User: The target is a helix-turn-helix transcriptional regulator from Psychrosphaera: MMLLINPDHLSKREKEVYSHIIQGRSQKEIADKLYICIRTVKFHCGNIYQKLKVKNKIDLIKQINLMEQSDIKQIRIAESGPKFR

The starting binder is a nanobody, numbered sequentially along its chain: QVQLVETGGGLVQTGGSLRLSCKASGRTSYLFDMGWFRQAPGKERDFVAKIFSASGRITYADSVKGRFTISRDNASNMVYLLMNNLKPEDTAVYYCAARSIFTTSRSGAEAYSYWGQGTQVTVSS

Folding the sequences together gives this model.
């Protein structure tokens, strides 16, 4: 599984929009909070999804959840330690 | 491009408490998982606690669970580690670390791209 992304590839505005997406805000709520129109929010969302290599918001949340679950498993495996006995 | 600075370390007796603070430069909320690691002399850097950036979920190492509490203030870009009921085996240099949520599938400390300089915690008998 190779998801190679650097958050610095997101522009300042894209980072702001991304933070609201993750908080579960609608495009209208994002537009209101950032004082921009919904069309501009949609444009930023499209760029974010392309840069993060996900299809849409649902896919983004799914991939994040999968990555978090994988990291938790890795932490638990490491705490069990190598068992060479 | 992300700078992390730890404060709050020191010398404390067994059973005591300390609160570590980590100040992050810039806005790192929701883009980076934030965590604490520790390294005792002659040992590898061990995981202590983390907060996942997107979900806000918290995970602790088994050795500190129930004694340590990690928290984050996104408005101030601060991450905290409240350490209660400290034991001599908690003696280590404690590091704040940040991991991009879309890194490779590296594990452990190798997944973290940004590190503070560390703060010494010494727990005496």
């Amino acid at each position: 599984m190779m998801l190679l992304i650097n958050p610095d590839h997101l522009s300042k505005r894209e980072k702001e929009v991304y933070s609201h997406i993750i908080q579960g805000r609608s495009q209208k709520e994002i537009a209101d909070k950032l004082y921009i129109c919904i069309r501009t929010v949609k444009f930023h969302c499209g760029n974010i999804y392309q840069k993060l290599k996900v299809k849409n918001k649902i896919d983004l949340i799914k991939q994040i959840n999968l990555m978090e679950q994988s990291d938790i498993k890795q932490i638990r495996i490491a705490e069990s330690g190598p068992k060479f006995r | 491009q992300v700078q992390l600075v730890e404060t709050g370390g020191g010398l404390v007796q067994t059973g005591g408490s300390l609160r570590l603070s980590c100040k992050a430069s810039g806005r790192t909320s929701y883009l980076f998982d934030m965590g604490w690691f520790r390294q005792a002399p002659g040992k590898e850097r061990d995981f202590v606690a983390k907060i996942f950036s997107a979900s806000g979920r918290i995970t602790y190492a088994d050795s500190v669970k129930g004694r340590f509490t990690i928290s984050r203030d996104n408005a101030s870009n601060m991450v905290y580690l409240l350490m209660n009921n400290l034991k001599p085996e908690d003696t280590a240099v404690y590091y704040c670390a940040a991991r991009s949520i879309f890194t490779t599938s590296r594990s452990g400390a190798e997944a973290y791209s940004y590190w503070g300089q560390g703060t010494q915690v010494t727990v005496s008998s």

Where does it sit?

Advisor: On a mostly helical surface. CDR1 meets target K15 to Q23, CDR2 lies along target I64 to I75, and CDR3 reaches target Y18, M67 and D71. Every structure and outcome here is computed, not measured.

User: CDR3's F102 touches target I5, Y18, L52 and M67, while R106 has no steady partner. Would F102->R/R106->Q hurt binding?

Advisor: Yes, it's predicted to hurt. R102 forms a salt bridge with target D71 but leaves I5, Y18 and L52, and Q106 stays unengaged. The bridge probably cannot repay the lost hydrophobic contact.

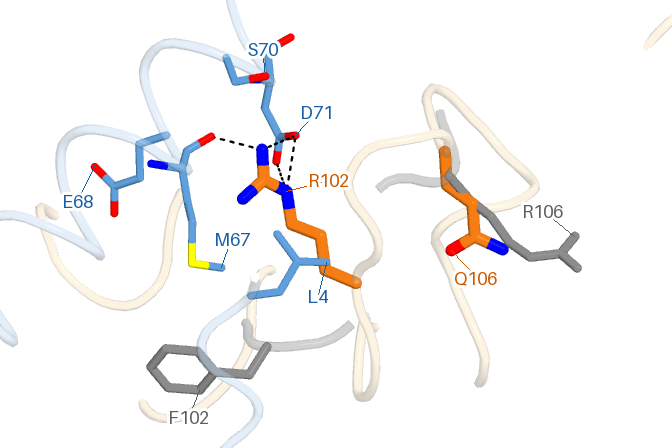
F102->R/R106->Q near target M67 and D71, with old side chains gray, new ones orange and target residues blue. Dashes in these pictures mark polar contacts in a single prediction; the text counts only contacts that most of the models share.

User: CDR1's Y30 rests against target S19, I22 and Q23, and CDR3's T104 grazes target L4. Tell me whether Y30->H/T104->Y affects binding.

Advisor: It doesn't appear to in the prediction. H30 keeps those partners, suggesting another ring can serve, and Y104 reaches target M67 and E68. Neither mutation is kept.

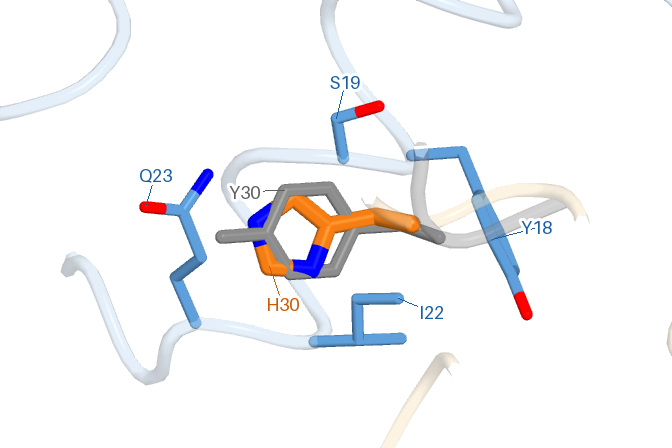
Y30->H beside target S19, I22 and Q23.

User: Evaluate F102->I, at that ring contacting target Y18 and M67: better binder, worse or equivalent?

Advisor: Worse, as modelled. I102 only skims target N6, P7 and D8. Hydrophobicity alone seems insufficient without the ring's shape and reach.

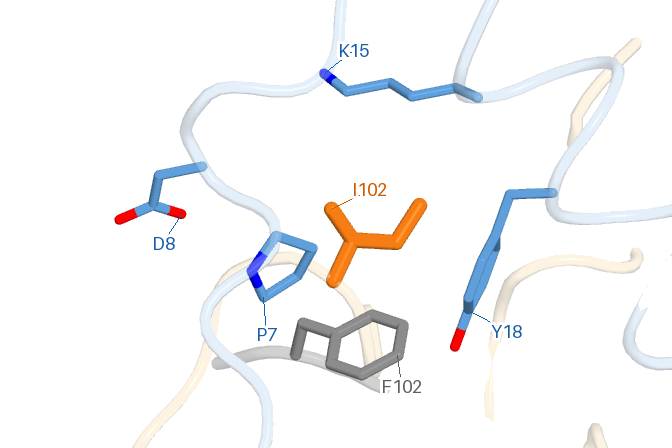
F102->I near target P7, D8 and Y18.

User: CDR2's F52 lies against target E68, D71 and I72. True or false: F52->Y would favor binding.

Advisor: False; predicted binding is about the same. Y52 keeps those contacts and hydrogen-bonds to target D71, perhaps just offsetting the cost of shedding water. The start remains the running best.

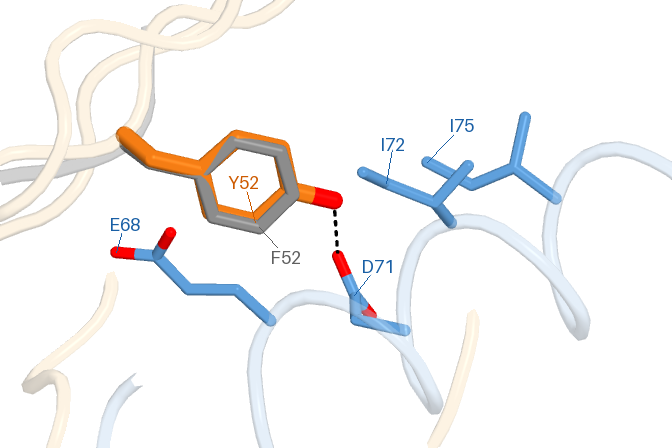
F52->Y among target E68, D71 and I72.

User: In CDR1, L31 touches target K15 and Y18, and D33 sits near the like-charged target D71. Would L31->G/D33->N hurt?

Advisor: Yes, badly, by prediction. The mutant has no reliable placement, so contacts cannot explain it. Glycine may loosen the loop, but either mutation could be responsible.

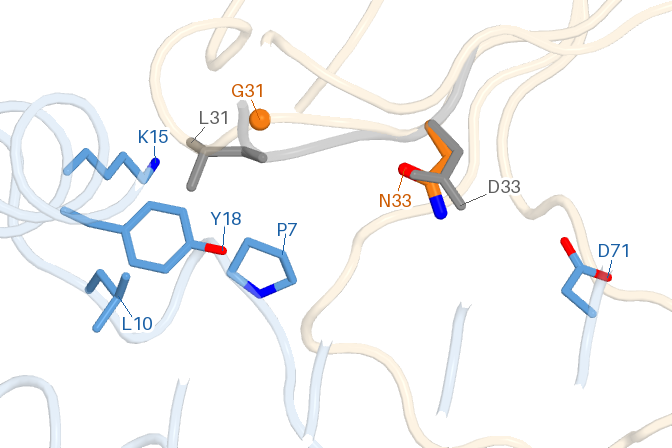
L31->G/D33->N overlaid on the earlier pose, near target K15, Y18 and D71.

User: Y30 meets target S19, I22 and Q23, and CDR2's S55 hydrogen-bonds to target E68. Tell me whether Y30->L/S55->K affects binding.

Advisor: It seems to: predicted binding weakens sharply, and the pose becomes uncertain. Losing the ring or crowding serine's position could each contribute.

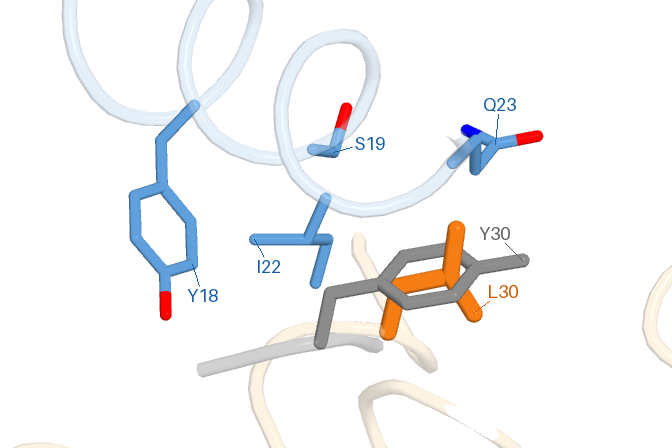
Y30->L beside target S19, I22 and Q23.

User: Evaluate L31->A/F52->Y, where leucine touches target K15 and Y18, and phenylalanine touches target E68, D71 and I72.

Advisor: A better binder in the model, and the new running best. The pose shifts: A31's backbone hydrogen-bonds to target S19, Y30 moves to target K15 and E16, and Y52 bonds to target D71. Since F52->Y alone was neutral, the smaller alanine probably enables the new fit, possibly helped by tyrosine.

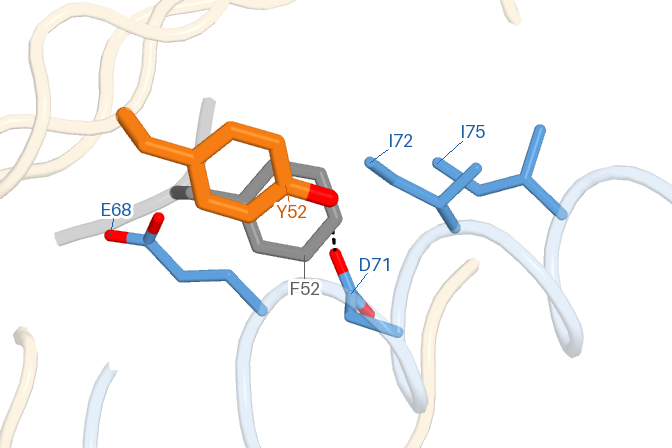
F52->Y with target E68, D71 and I72.

User: T104 now brushes target N6. True or false: relative to the running best, T104->Y would favor binding.

Advisor: False; it's predicted to disfavor binding. Y104 reaches target M67, and the contacts don't explain the decline. Its earlier neutral result came with another mutation and a different pose.

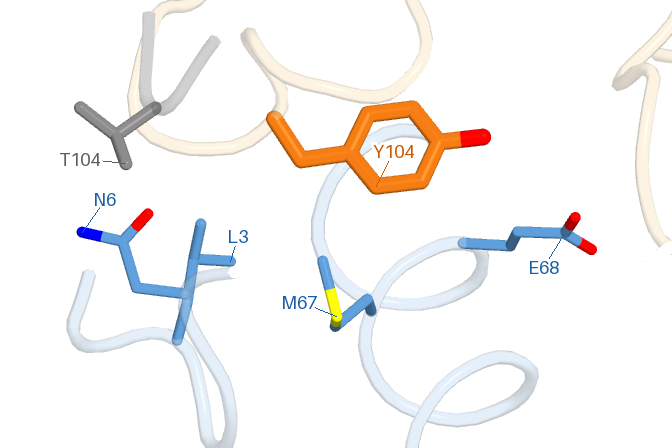
T104->Y near target N6 and M67.

User: Y52 contacts target E68, D71 and I72, while CDR2's T59 touches target I72 and hydrogen-bonds to R76. Would Y52->K/T59->N hurt?

Advisor: Yes, it's predicted to hurt greatly, leaving no dependable pose. Both replacements are more polar and may cover target I72 poorly.

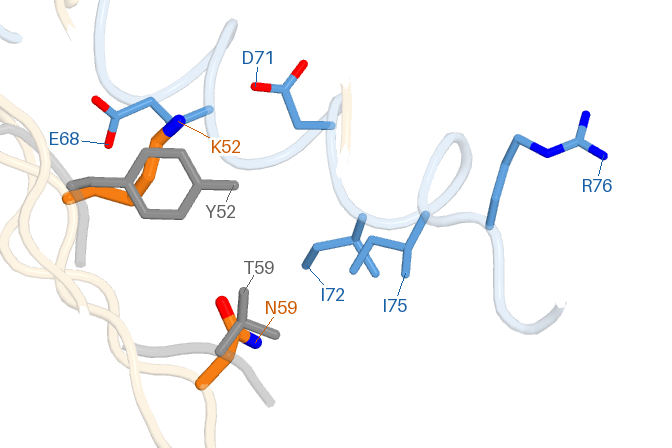
Y52->K/T59->N near target D71, I72 and R76.

User: T59 has those same partners, and CDR3's I101 touches target Y18 and I22. Tell me whether T59->I/I101->V affects binding.

Advisor: It seems to: predicted binding improves, making this the running best. I59 gives up the hydrogen bond but stays against target I72, V101 keeps both partners, and T104 gains target M67. A closer hydrophobic fit is plausible, though neither mutation is isolated.

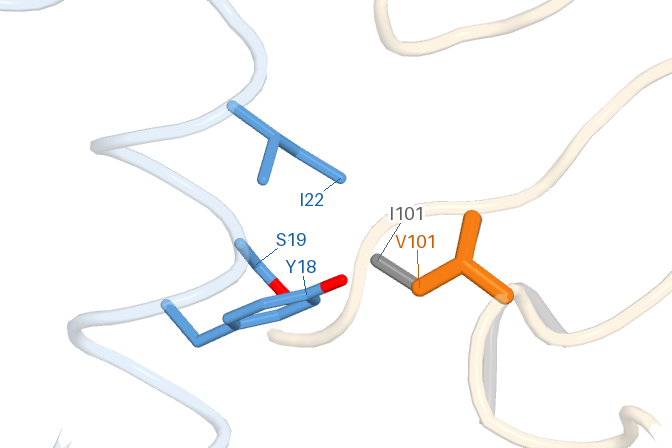
I101->V beside target Y18 and I22.

User: CDR1's R27 is near the like-charged target K12. CDR2's R57 salt-bridges target E68 and contacts N65 and I72. Evaluate R27->Y/R57->Y.

Advisor: A far worse binder, as computed, with no trustworthy pose. Losing the salt bridge may outweigh any relief from repulsion.

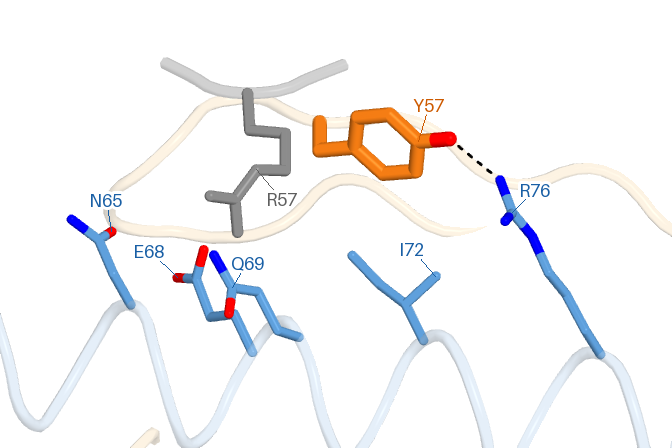
R57->Y near target N65, E68 and I72.

User: CDR2's A54 touches target I22, and T104 touches target P7 and M67. True or false: A54->R/T104->Y would favor binding.

Advisor: False; predicted binding falls steeply. R54 adds target I61, I64 and N65, but S55's backbone bond and R57's salt bridge to target E68 disappear, and Y104 leaves target P7. Bulk may displace CDR2, though T104->Y already hurt alone.

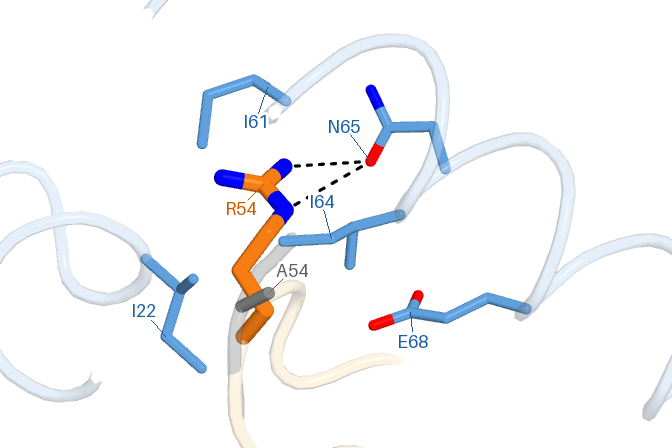
A54->R among target I22, I64, N65 and E68.

User: V101 sits against target Y18 and I22. Would V101->D hurt?

Advisor: Yes, severely, in the prediction. D101 only grazes target N6, the pose shifts, and A31 loses its bond to target S19. That hydrophobic patch probably rejects a charge.

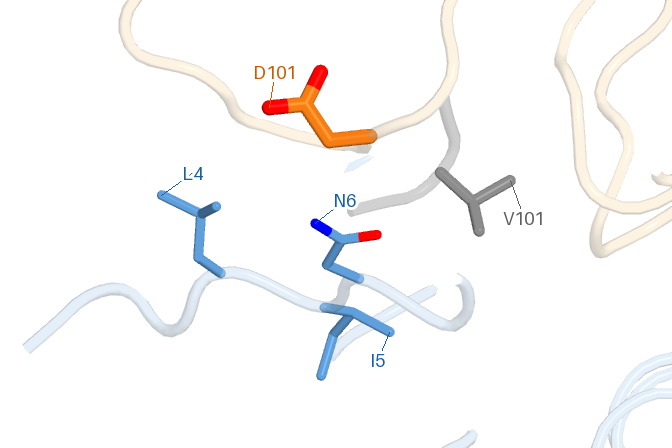
V101->D near target L4, I5 and N6.

User: Tell me whether A54->V/T104->I affects binding, given alanine's contact with target I22 and threonine's with target P7 and M67.

Advisor: It seems to: modelled binding weakens greatly. V54 adds target I64 and a backbone bond to E68, but I104 leaves target P7 and A31 leaves target S19. The added bulk may unseat CDR1.

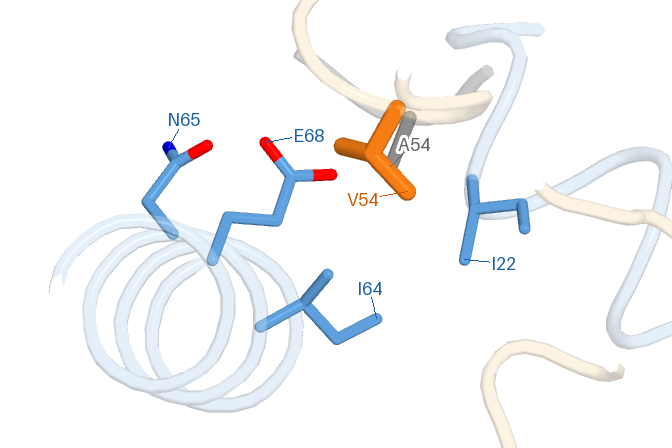
A54->V near target I22, I64 and E68.

User: CDR2's S53 lightly touches target I22 and Q23. Evaluate S53->V.

Advisor: Predicted to be better, so it becomes the running best. V53 settles against target Q23, probably filling space that serine left open.

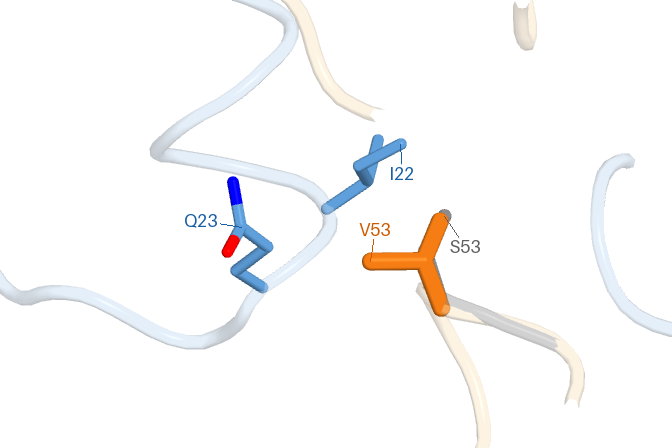
S53->V beside target I22 and Q23.

User: A54 touches target I22, and CDR3's S107 grazes target Q74. True or false: A54->V/S107->K would favor binding.

Advisor: False; it's expected to disfavor binding. V54 again adds target I64, while K107 remains peripheral. The contacts give no clear cause, but every mutant enlarging position 54 has fared worse, hinting at limited room.

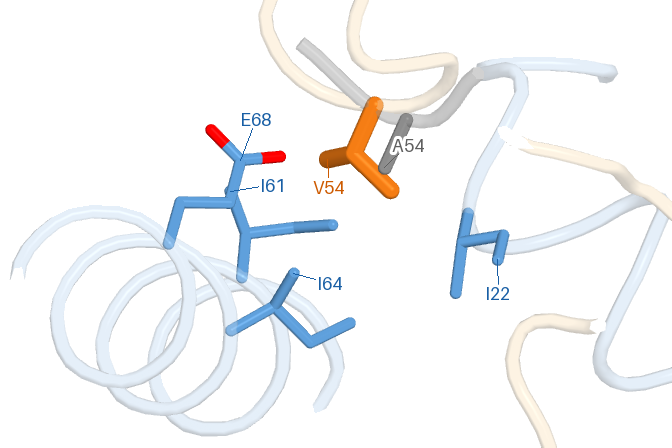
A54->V near target I22, I61 and I64.

User: CDR1's S29 skims target E16 and S19, and F102 now contacts target P7, D8, K15 and Y18. Would S29->G/F102->L hurt?

Advisor: Yes, it's predicted to hurt a lot. L102 retains only target P7 and Y18, and G29 just brushes target S19. Leucine likely covers less than the ring, and glycine may add unhelpful flexibility.

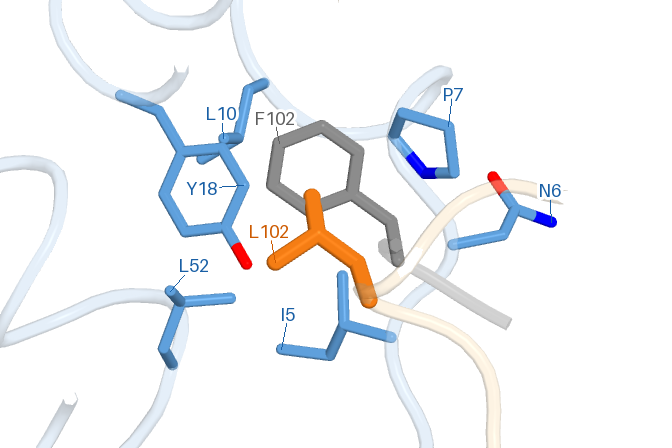
F102->L near target P7 and Y18.

User: S55 bonds to target E68 through backbone and side chain, and F102 spans target P7 to Y18. Tell me whether S55->F/F102->Y affects binding.

Advisor: It seems to: computed binding weakens. F55 touches target I61, I64, N65 and E68 but loses the bonds. Y102 relocates toward target M67 and hydrogen-bonds to S70. These new contacts apparently don't replace the old ones.

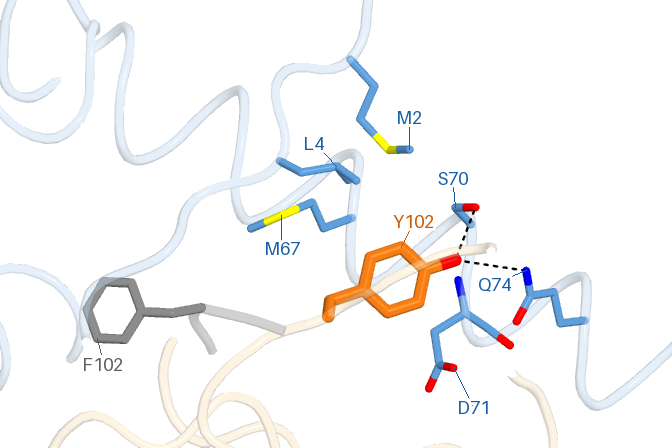
F102->Y near target M67, S70 and D71.

User: R57 salt-bridges target E68, while CDR3's S105 has no lasting contact. Evaluate R57->Y/S105->N.

Advisor: A worse binder, by prediction. Y57 rests on target I72, N105 stays unengaged, and the pose shifts, pulling A31 off target S19. The lost bridge is the likely cause.

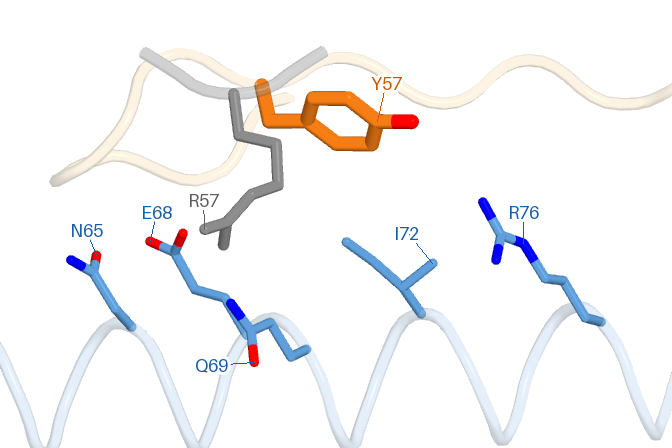
R57->Y near target E68 and I72.

User: Which design is best overall?

Advisor: The one carrying L31->A/F52->Y/S53->V/T59->I/I101->V, confidently placed and predicted to bind far better than the start: QVQLVETGGGLVQTGGSLRLSCKASGRTSYAFDMGWFRQAPGKERDFVAKIYVASGRIIYADSVKGRFTISRDNASNMVYLLMNNLKPEDTAVYYCAARSVFTTSRSGAEAYSYWGQGTQVTVSS

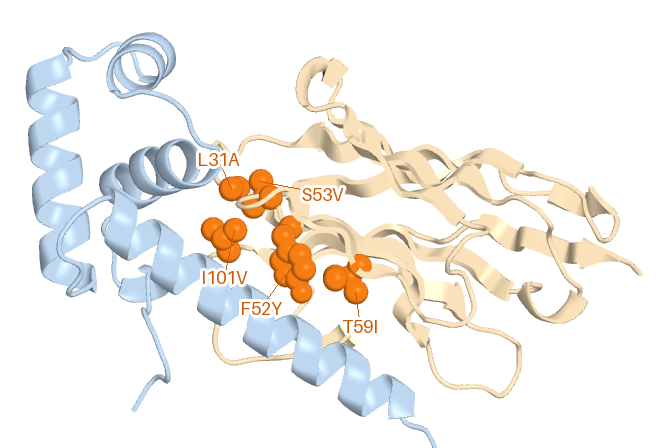
The final complex, with the target pale blue, the binder pale orange and changed side chains as orange spheres.

User: What does this target want from a binder?

Advisor: The predictions favor compact nonpolar side chains along target Y18 to Q23: binder A31 with its backbone bonded to target S19, V101 against target Y18 and I22, A54 against target I22, and V53 against target Q23. Binder F102 covers target P7, D8, K15 and Y18, and no mutant replacing it does as well.

On the other helix, they favor polar partners for the acids: binder S55 and R57 for target E68, and binder K50 and R99 for target D71. An aromatic at binder 52 and isoleucine at 59 cover target I72, while framework F47 covers target I75.

They disfavor charge at binder 101 and tyrosine at 104 in this pose. Less certainly, because those mutations came in pairs, they disfavor bulk at 54 or 55, losing R57, and glycine in CDR1. Extra contacts seem to be a poor trade when they displace the bonds to target S19 and E68.